# Mutating a minibinder against a Vibrio recombinase family protein

The target is a recombinase family protein from Vibrio.

Target sequence: MRYGYIVQDSDMGMQLRALDNAGYDQVFQGELSDVVSLLKSDDVLVVWRIDKLAATISGLEKALNDIHQAGASVELVFEKVNSSLGNESMLSQLIGIMKQVEKS

Starting binder: MSKEEEIFEKLYKFIMKKVENPEFPDPDEVISKIQKLLKEFGIDEELLIALLKFVLRKLKEEGKEKFYLKVLRFVILAFKVLQELKEKEKED

A model of the two together, with the target as the first chain:
Amino acid sequence: MRYGYIVQDSDMGMQLRALDNAGYDQVFQGELSDVVSLLKSDDVLVVWRIDKLAATISGLEKALNDIHQAGASVELVFEKVNSSLGNESMLSQLIGIMKQVEKS
Amino acid sequence: MSKEEEIFEKLYKFIMKKVENPEFPDPDEVISKIQKLLKEFGIDEELLIALLKFVLRKLKEEGKEKFYLKVLRFVILAFKVLQELKEKEKED
């Protein structure tokens, strides 16, 4: 199942337009943890941009971990990247670098 | 200023122009511009990681940490472009 996730902010119109173009079965607005709890193996969370998935680096890391623990993935429409499908090491590396810079 | 620093300053300004004033997304247009920049400056994965560190440190110095994830957006696109360029070179 493909769940569209949108954040209620000034970009809602752009988020909805992007998700409509990408395609989804159901759209969800609200707390990310609620939609993540619905995810099953091979489900896809469809999000416009990576910065709509979380506000902080640690929040992003947790979100990706929780999604992947369910056997699901995130499709980032703008970035044209799925969080799995051979991209896990790249995303983990980039998050690691960002955490390293935050500490310094 | 070294040539690498000049390149990184140009790329920083491009990234921040898009991040601070986000337009309606047309990722194909952004990907095309990234392709040109990566080829023009001969940027590989190591240089892209160095660029990320440069941009993040600059944001931290300017008190703009809230843009970290918005910048990650462009770095992910750039990694994807590099992977596609490597795959095309293999086919040729």

Every structure and every verdict on binding comes from a computed prediction, not a measurement.

## P25K and K70D

The predicted consequence of P25K with K70D is preserved binding. Binder loop residue Pro25 only grazes the target, whereas Lys25 forms a salt bridge with target Asp11 and rests against Trp48. In helix 4, Asp70 gives up Lys70's salt bridge to target Asp51. Gain and loss may cancel, and the starting design remains the baseline.

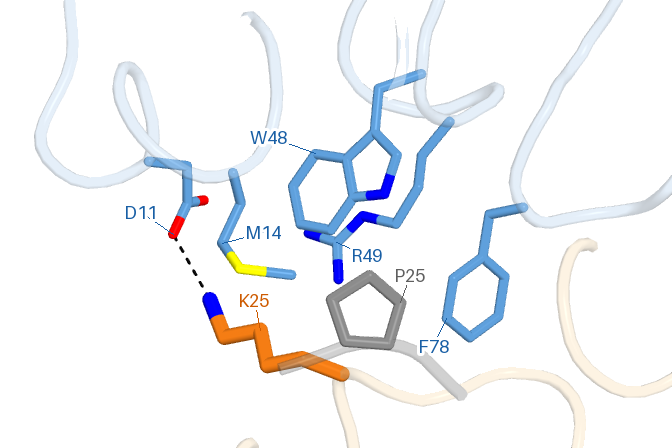
P25K, with the old side chain gray, the new one orange, and target residues including Asp11, Met14 and Trp48 blue. Here and below, any dashes link polar atoms that lie close in one sampled model; the discussion ignores those that don't recur across predictions.

## L37I

In silico, L37I should not alter affinity for the target. Neither side chain at this helix 2 position makes a lasting target contact, which probably explains the indifference. Leu37 stays.

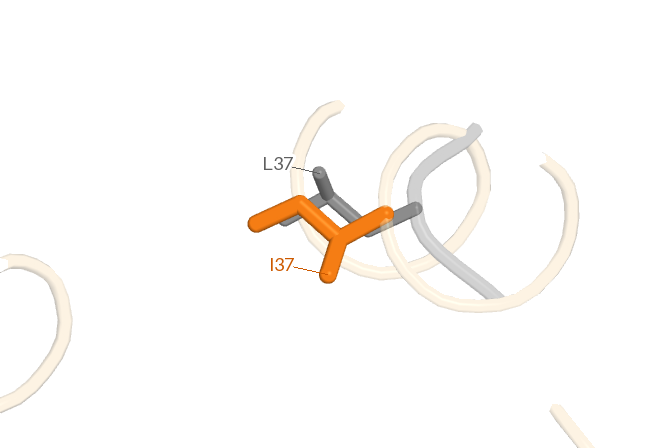
L37I, with no target residue near enough to draw.

## I76K

For the I76K candidate, predicted affinity falls sharply relative to the baseline. Binder Ile76, in helix 4, nestles among target Ile50, Glu79, Val81 and Leu91; with lysine, no reliable bound arrangement emerges. Burying a charge in this largely hydrophobic patch is the likely cost. Ile76 stays.

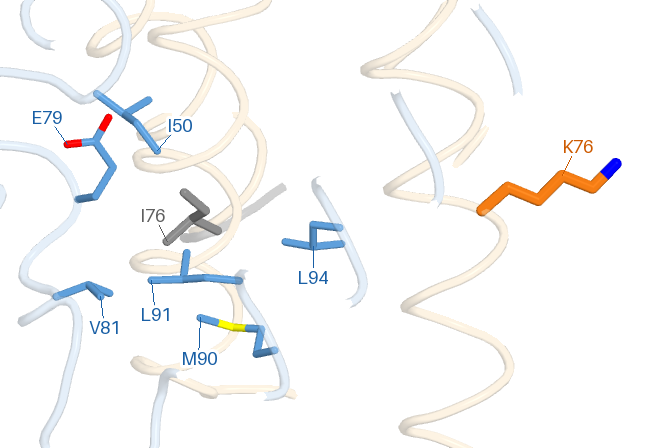
I76K overlaid on the baseline's pose, among target Ile50, Glu79, Val81 and Leu91.

## F79W

With F79W, modelled affinity stays where it was. Binder Phe79, in helix 4, touches target Met90 and Leu94, while tryptophan keeps only Met90. The larger ring seems tolerated but is not adopted.

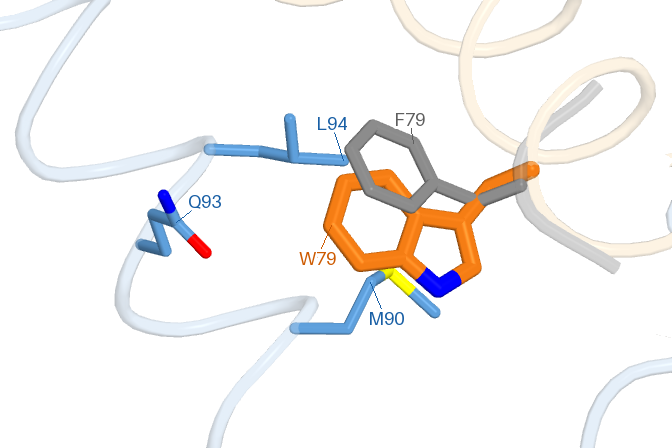
F79W beside target Met90, Gln93 and Leu94.

## L69H

The computed consequence of L69H is weakened binding. Binder Leu69, in helix 4, lies against target Asp51 and the stretch from Ala54 to Ile57. Histidine hydrogen-bonds to the Ala54 backbone but loses Ile57, as does binder Tyr68. The polar bond apparently cannot repay the lost packing, and Leu69 stays.

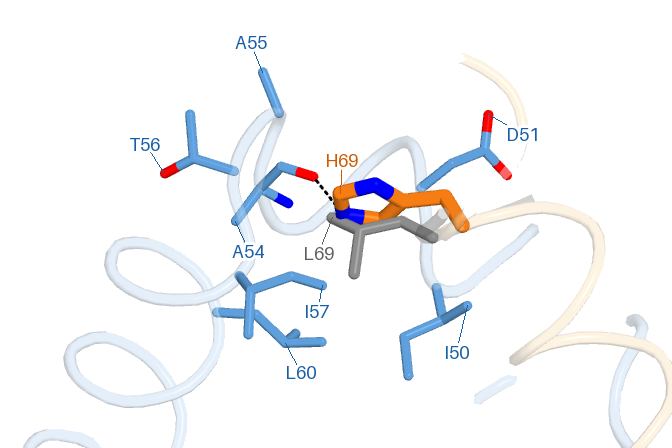
L69H beside target Asp51, Ala54 and Ile57.

## K80L

In silico, K80L should leave affinity unchanged. In helix 4, leucine keeps the lysine's contact with target Val81 and adds target Lys80, while binder Ile76 loses target Ile50. The exchange appears even, and the baseline stands.

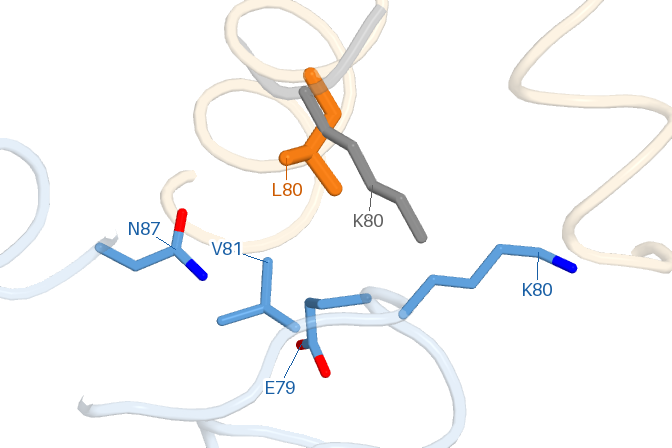
K80L beside target Lys80 and Val81.

## L77K

For the L77K candidate, predicted affinity stays level. Like leucine, lysine at this helix 4 position touches target Phe78 and Glu79. It adds a hydrogen bond to the Phe78 backbone, perhaps offset by repulsion from target Lys80. Leu77 stays.

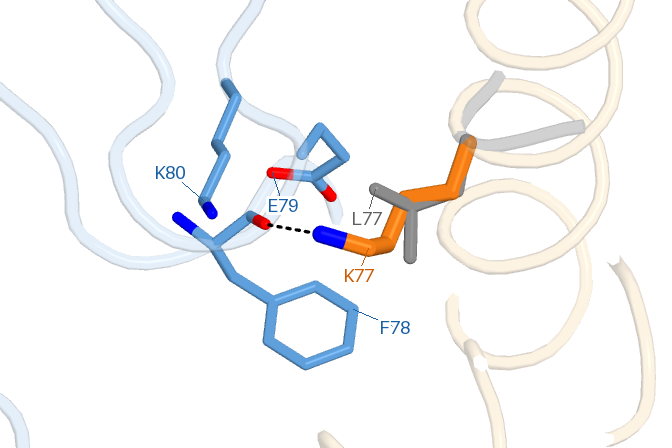
L77K beside target Phe78, Glu79 and Lys80.

## R73S

With R73S, modelled affinity rises. Binder Arg73, in helix 4, touches target Arg49, Phe78 and Glu79, bringing two positive charges together. Serine gives up Phe78 but keeps the other contacts and hydrogen-bonds to Glu79. Relief of repulsion and the new bond plausibly both help. This candidate becomes the baseline.

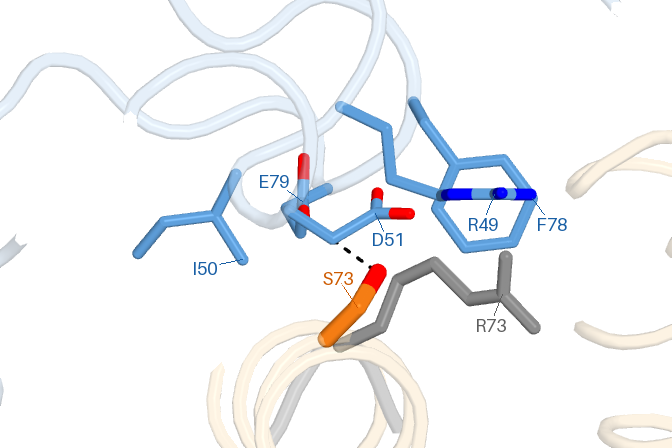
R73S beside target Arg49, Phe78 and Glu79.

## L77V

The predicted consequence of L77V is preserved binding. Valine, though shorter than leucine, still reaches target Phe78 and Glu79, which seems sufficient in this setting. The baseline is unchanged.

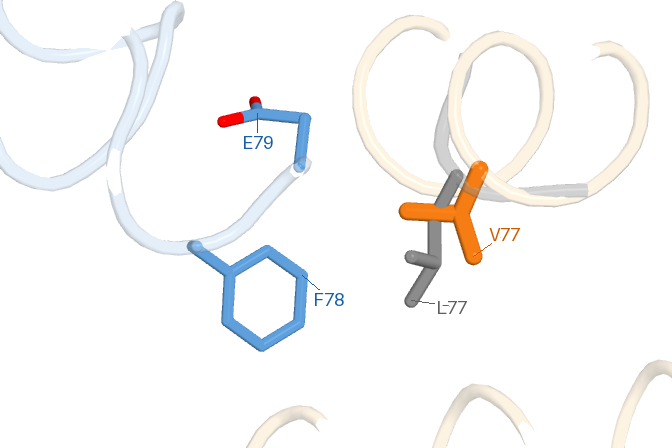
L77V beside target Phe78 and Glu79.

## L69M and L77V

In silico, L69M with L77V should not alter affinity. Flexible Met69 trades leucine's contacts with target Ala54 and Ile57 for Leu60, while binder Val77 keeps the same partners as Leu77. Both sites remain hydrophobic, and neither mutation is carried forward.

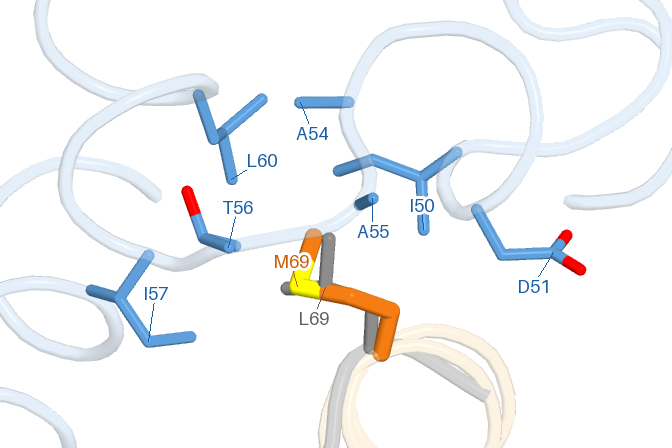
L69M beside target Ala54, Ile57 and Leu60.

## P25K

For the P25K candidate, computed affinity rises relative to the baseline. Where proline only brushes target Phe78, lysine pairs with Asp11 and lays its aliphatic stem against Met14 and Trp48. Binder Phe24 gains a backbone hydrogen bond to target Arg49, and binder Arg57 reaches target Val101, although binder Leu69 and Lys70 lose some packing.

P25K joins the baseline. K70D may have masked its benefit earlier, but that candidate also lacked Ser73.

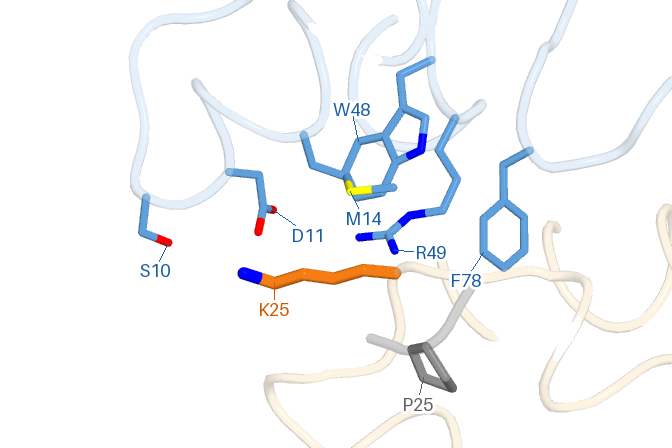
P25K beside target Asp11, Met14 and Trp48.

## P27G

With P27G, predicted affinity falls. Binder Pro27, in helix 2, sits against target Phe78 and Lys80, whereas glycine scarcely reaches Phe78. Removing the ring probably costs both contact surface and backbone rigidity. Pro27 stays.

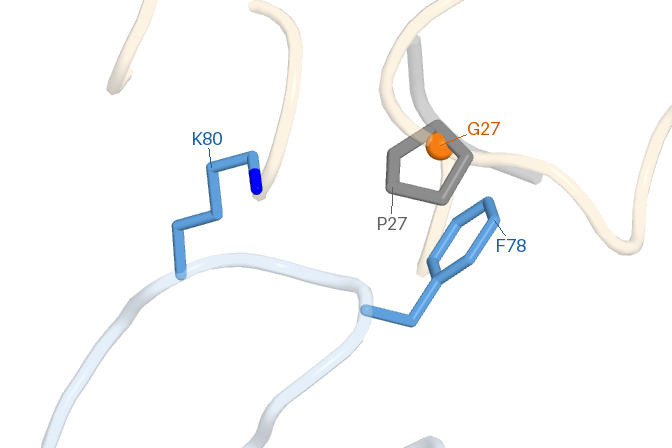
P27G beside target Phe78 and Lys80.

## L69M and K80Y

The modelled consequence of L69M with K80Y is strengthened binding. Binder Met69 keeps target Asp51 and Ala55 and exchanges Thr56 for the more hydrophobic Leu60. Binder Tyr80 keeps target Lys80 but releases Val81. Elsewhere, binder Lys53 gains a hydrogen bond to target Gln100. This candidate cannot separate the two mutations, and both enter the baseline.

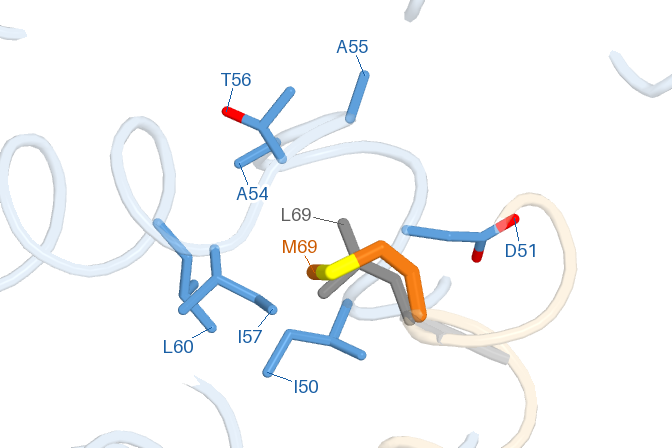
L69M beside target Asp51, Ala55 and Leu60.

## P27R and K53G

In silico, P27R with K53G should lower affinity. Binder Arg27 hydrogen-bonds to the backbone of target Val77 but brings positive charge near target Lys80, which loses its salt bridge with binder Asp28 and its contact with Ile31. In helix 3, Gly53 forfeits lysine's packing against target Ile97 and its bond to Gln100. Either mutation could be responsible, and neither is kept.

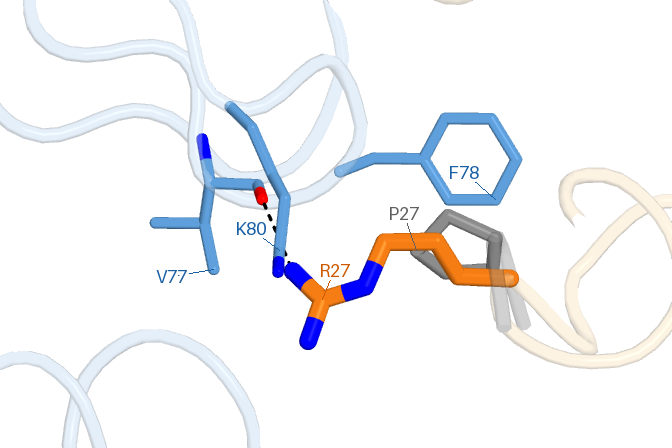
P27R beside target Val77, Phe78 and Lys80.

## Y80L

For the Y80L candidate, predicted affinity falls. Leucine still touches target Lys80, so the local contacts do not explain the drop. Farther away, binder helix 3 loses contacts with target Gln93, Leu94 and Gln100, suggesting that tyrosine helps seat the binder as a whole. Tyr80 stays.

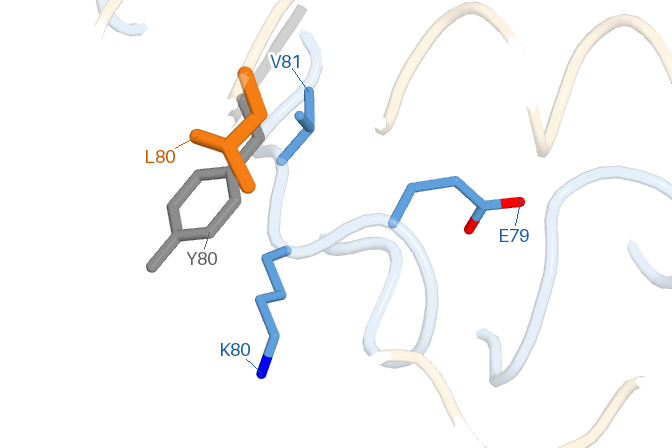
Y80L beside target Glu79, Lys80 and Val81.

## L77V alongside Lys25, Met69 and Tyr80

With L77V on this baseline, computed affinity falls. Valine keeps target Glu79 and adds Phe78, but binder Pro27 loses target Lys80, and binder Lys53 loses its bond to target Gln100. These indirect losses may explain why a previously neutral mutation now carries a cost. Leu77 stays.

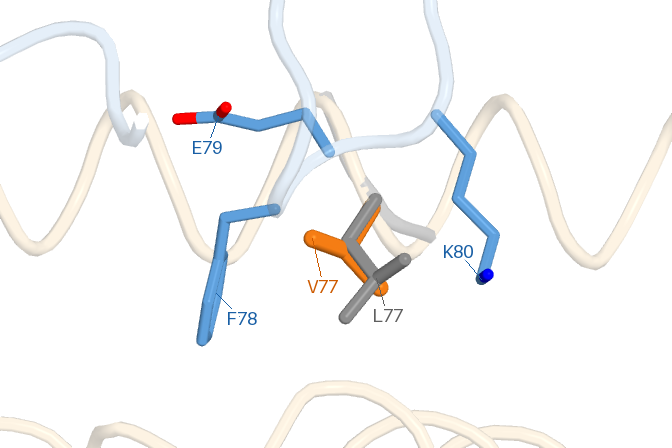
L77V beside target Phe78, Glu79 and Lys80.

## I49Y

The predicted consequence of I49Y is strengthened binding. In helix 3, tyrosine keeps isoleucine's contacts with target Gln93 and Ile97 and extends to Leu94, which binder Val75 no longer touches. The broad ring plausibly covers this target helix more fully. I49Y joins the baseline.

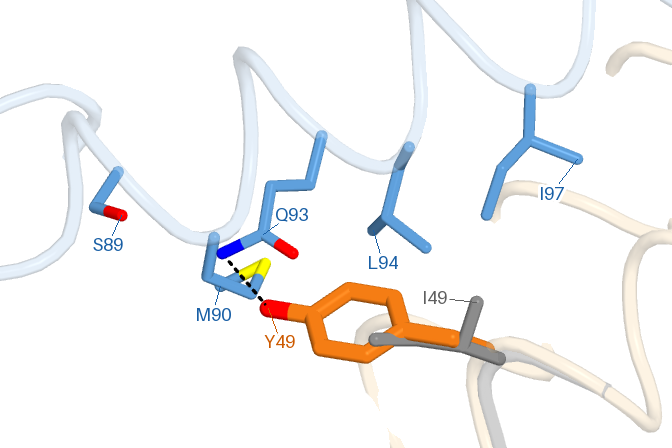
I49Y beside target Gln93, Leu94 and Ile97.

## K70D

In silico, K70D should lower affinity. Binder Lys70 lies near the like-charged target Arg49, and aspartate turns that encounter into a salt bridge. However, it also approaches the negative target Asp51, and binder Met69 loses target Ala55. Reversing the charge seems to exchange one repulsion for another while disturbing packing. Lys70 stays.

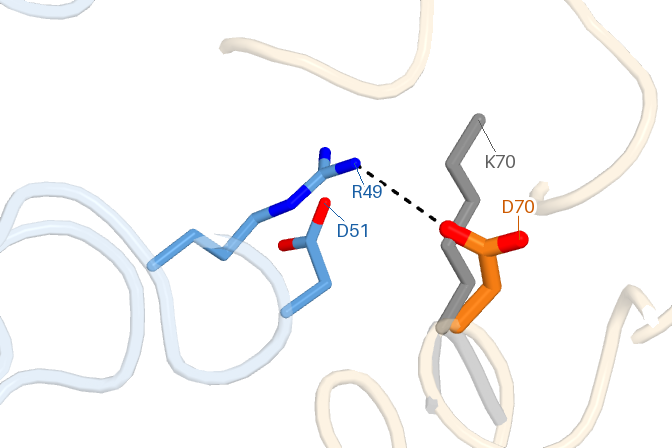
K70D beside target Arg49 and Asp51.

## D26Y

For the D26Y candidate, modelled affinity stays level. Binder loop residue Asp26 only skims target Phe78, whereas tyrosine rests on Met14. The added contact apparently contributes little, and the mutation is not adopted.

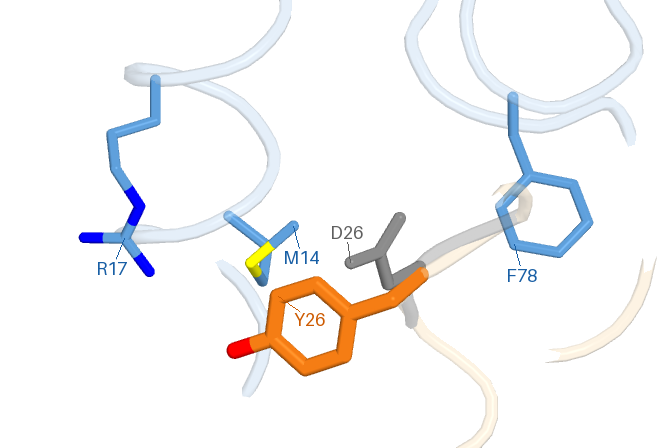
D26Y beside target Met14, Arg17 and Phe78.

## The resulting design

The best design carries P25K, I49Y, L69M, R73S and K80Y. It is predicted to bind far better than the starting design, through a confidently modelled interface.

Final binder: MSKEEEIFEKLYKFIMKKVENPEFKDPDEVISKIQKLLKEFGIDEELLYALLKFVLRKLKEEGKEKFYMKVLSFVILAFYVLQELKEKEKED

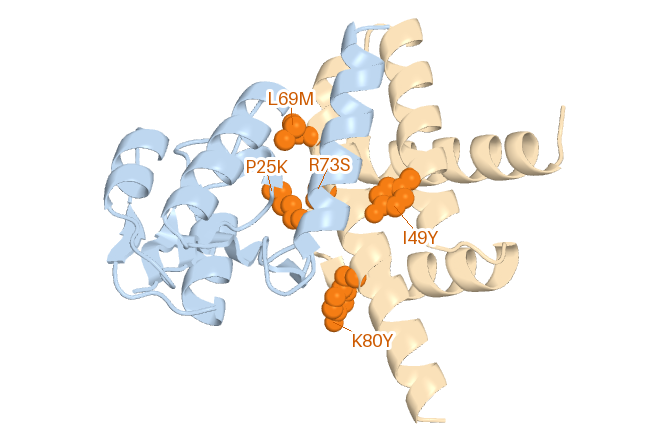
The whole complex, with the target pale blue, the binder pale orange and the mutated side chains as orange spheres.

## What this target wants from a binder

The predictions favor hydrophobic coverage of the target's helical surface from Met90 to Val101, supplied by binder Tyr49, Leu52, Leu56, Tyr68, Leu72, Ile76 and Phe79. Position 76 appears to need a nonpolar side chain, and position 49 does better with tyrosine than isoleucine. Position 69 suits leucine or methionine. Against target Phe78 to Lys80, the favored binder residues are Pro27, Leu77 and Tyr80, with Asp28 supplying a salt bridge.

Among polar contacts, the predictions favor lysine at binder position 25 for target Asp11, and a small, neutral hydrogen-bonding residue at 73 beside target Arg49 and Glu79. Binder Lys53 bonds to target Gln100, and binder Lys60 to the target's C-terminal backbone, though neither is tested alone.

Above all, the predictions argue against burying lysine at binder position 76. They also disfavor histidine at 69, glycine at 27, arginine at 73 and aspartate at 70. A new hydrogen bond or salt bridge is not enough to raise predicted affinity when it comes with lost packing and a like charge nearby, and a mutation tolerated on one baseline, such as L77V, needs checking again on the next.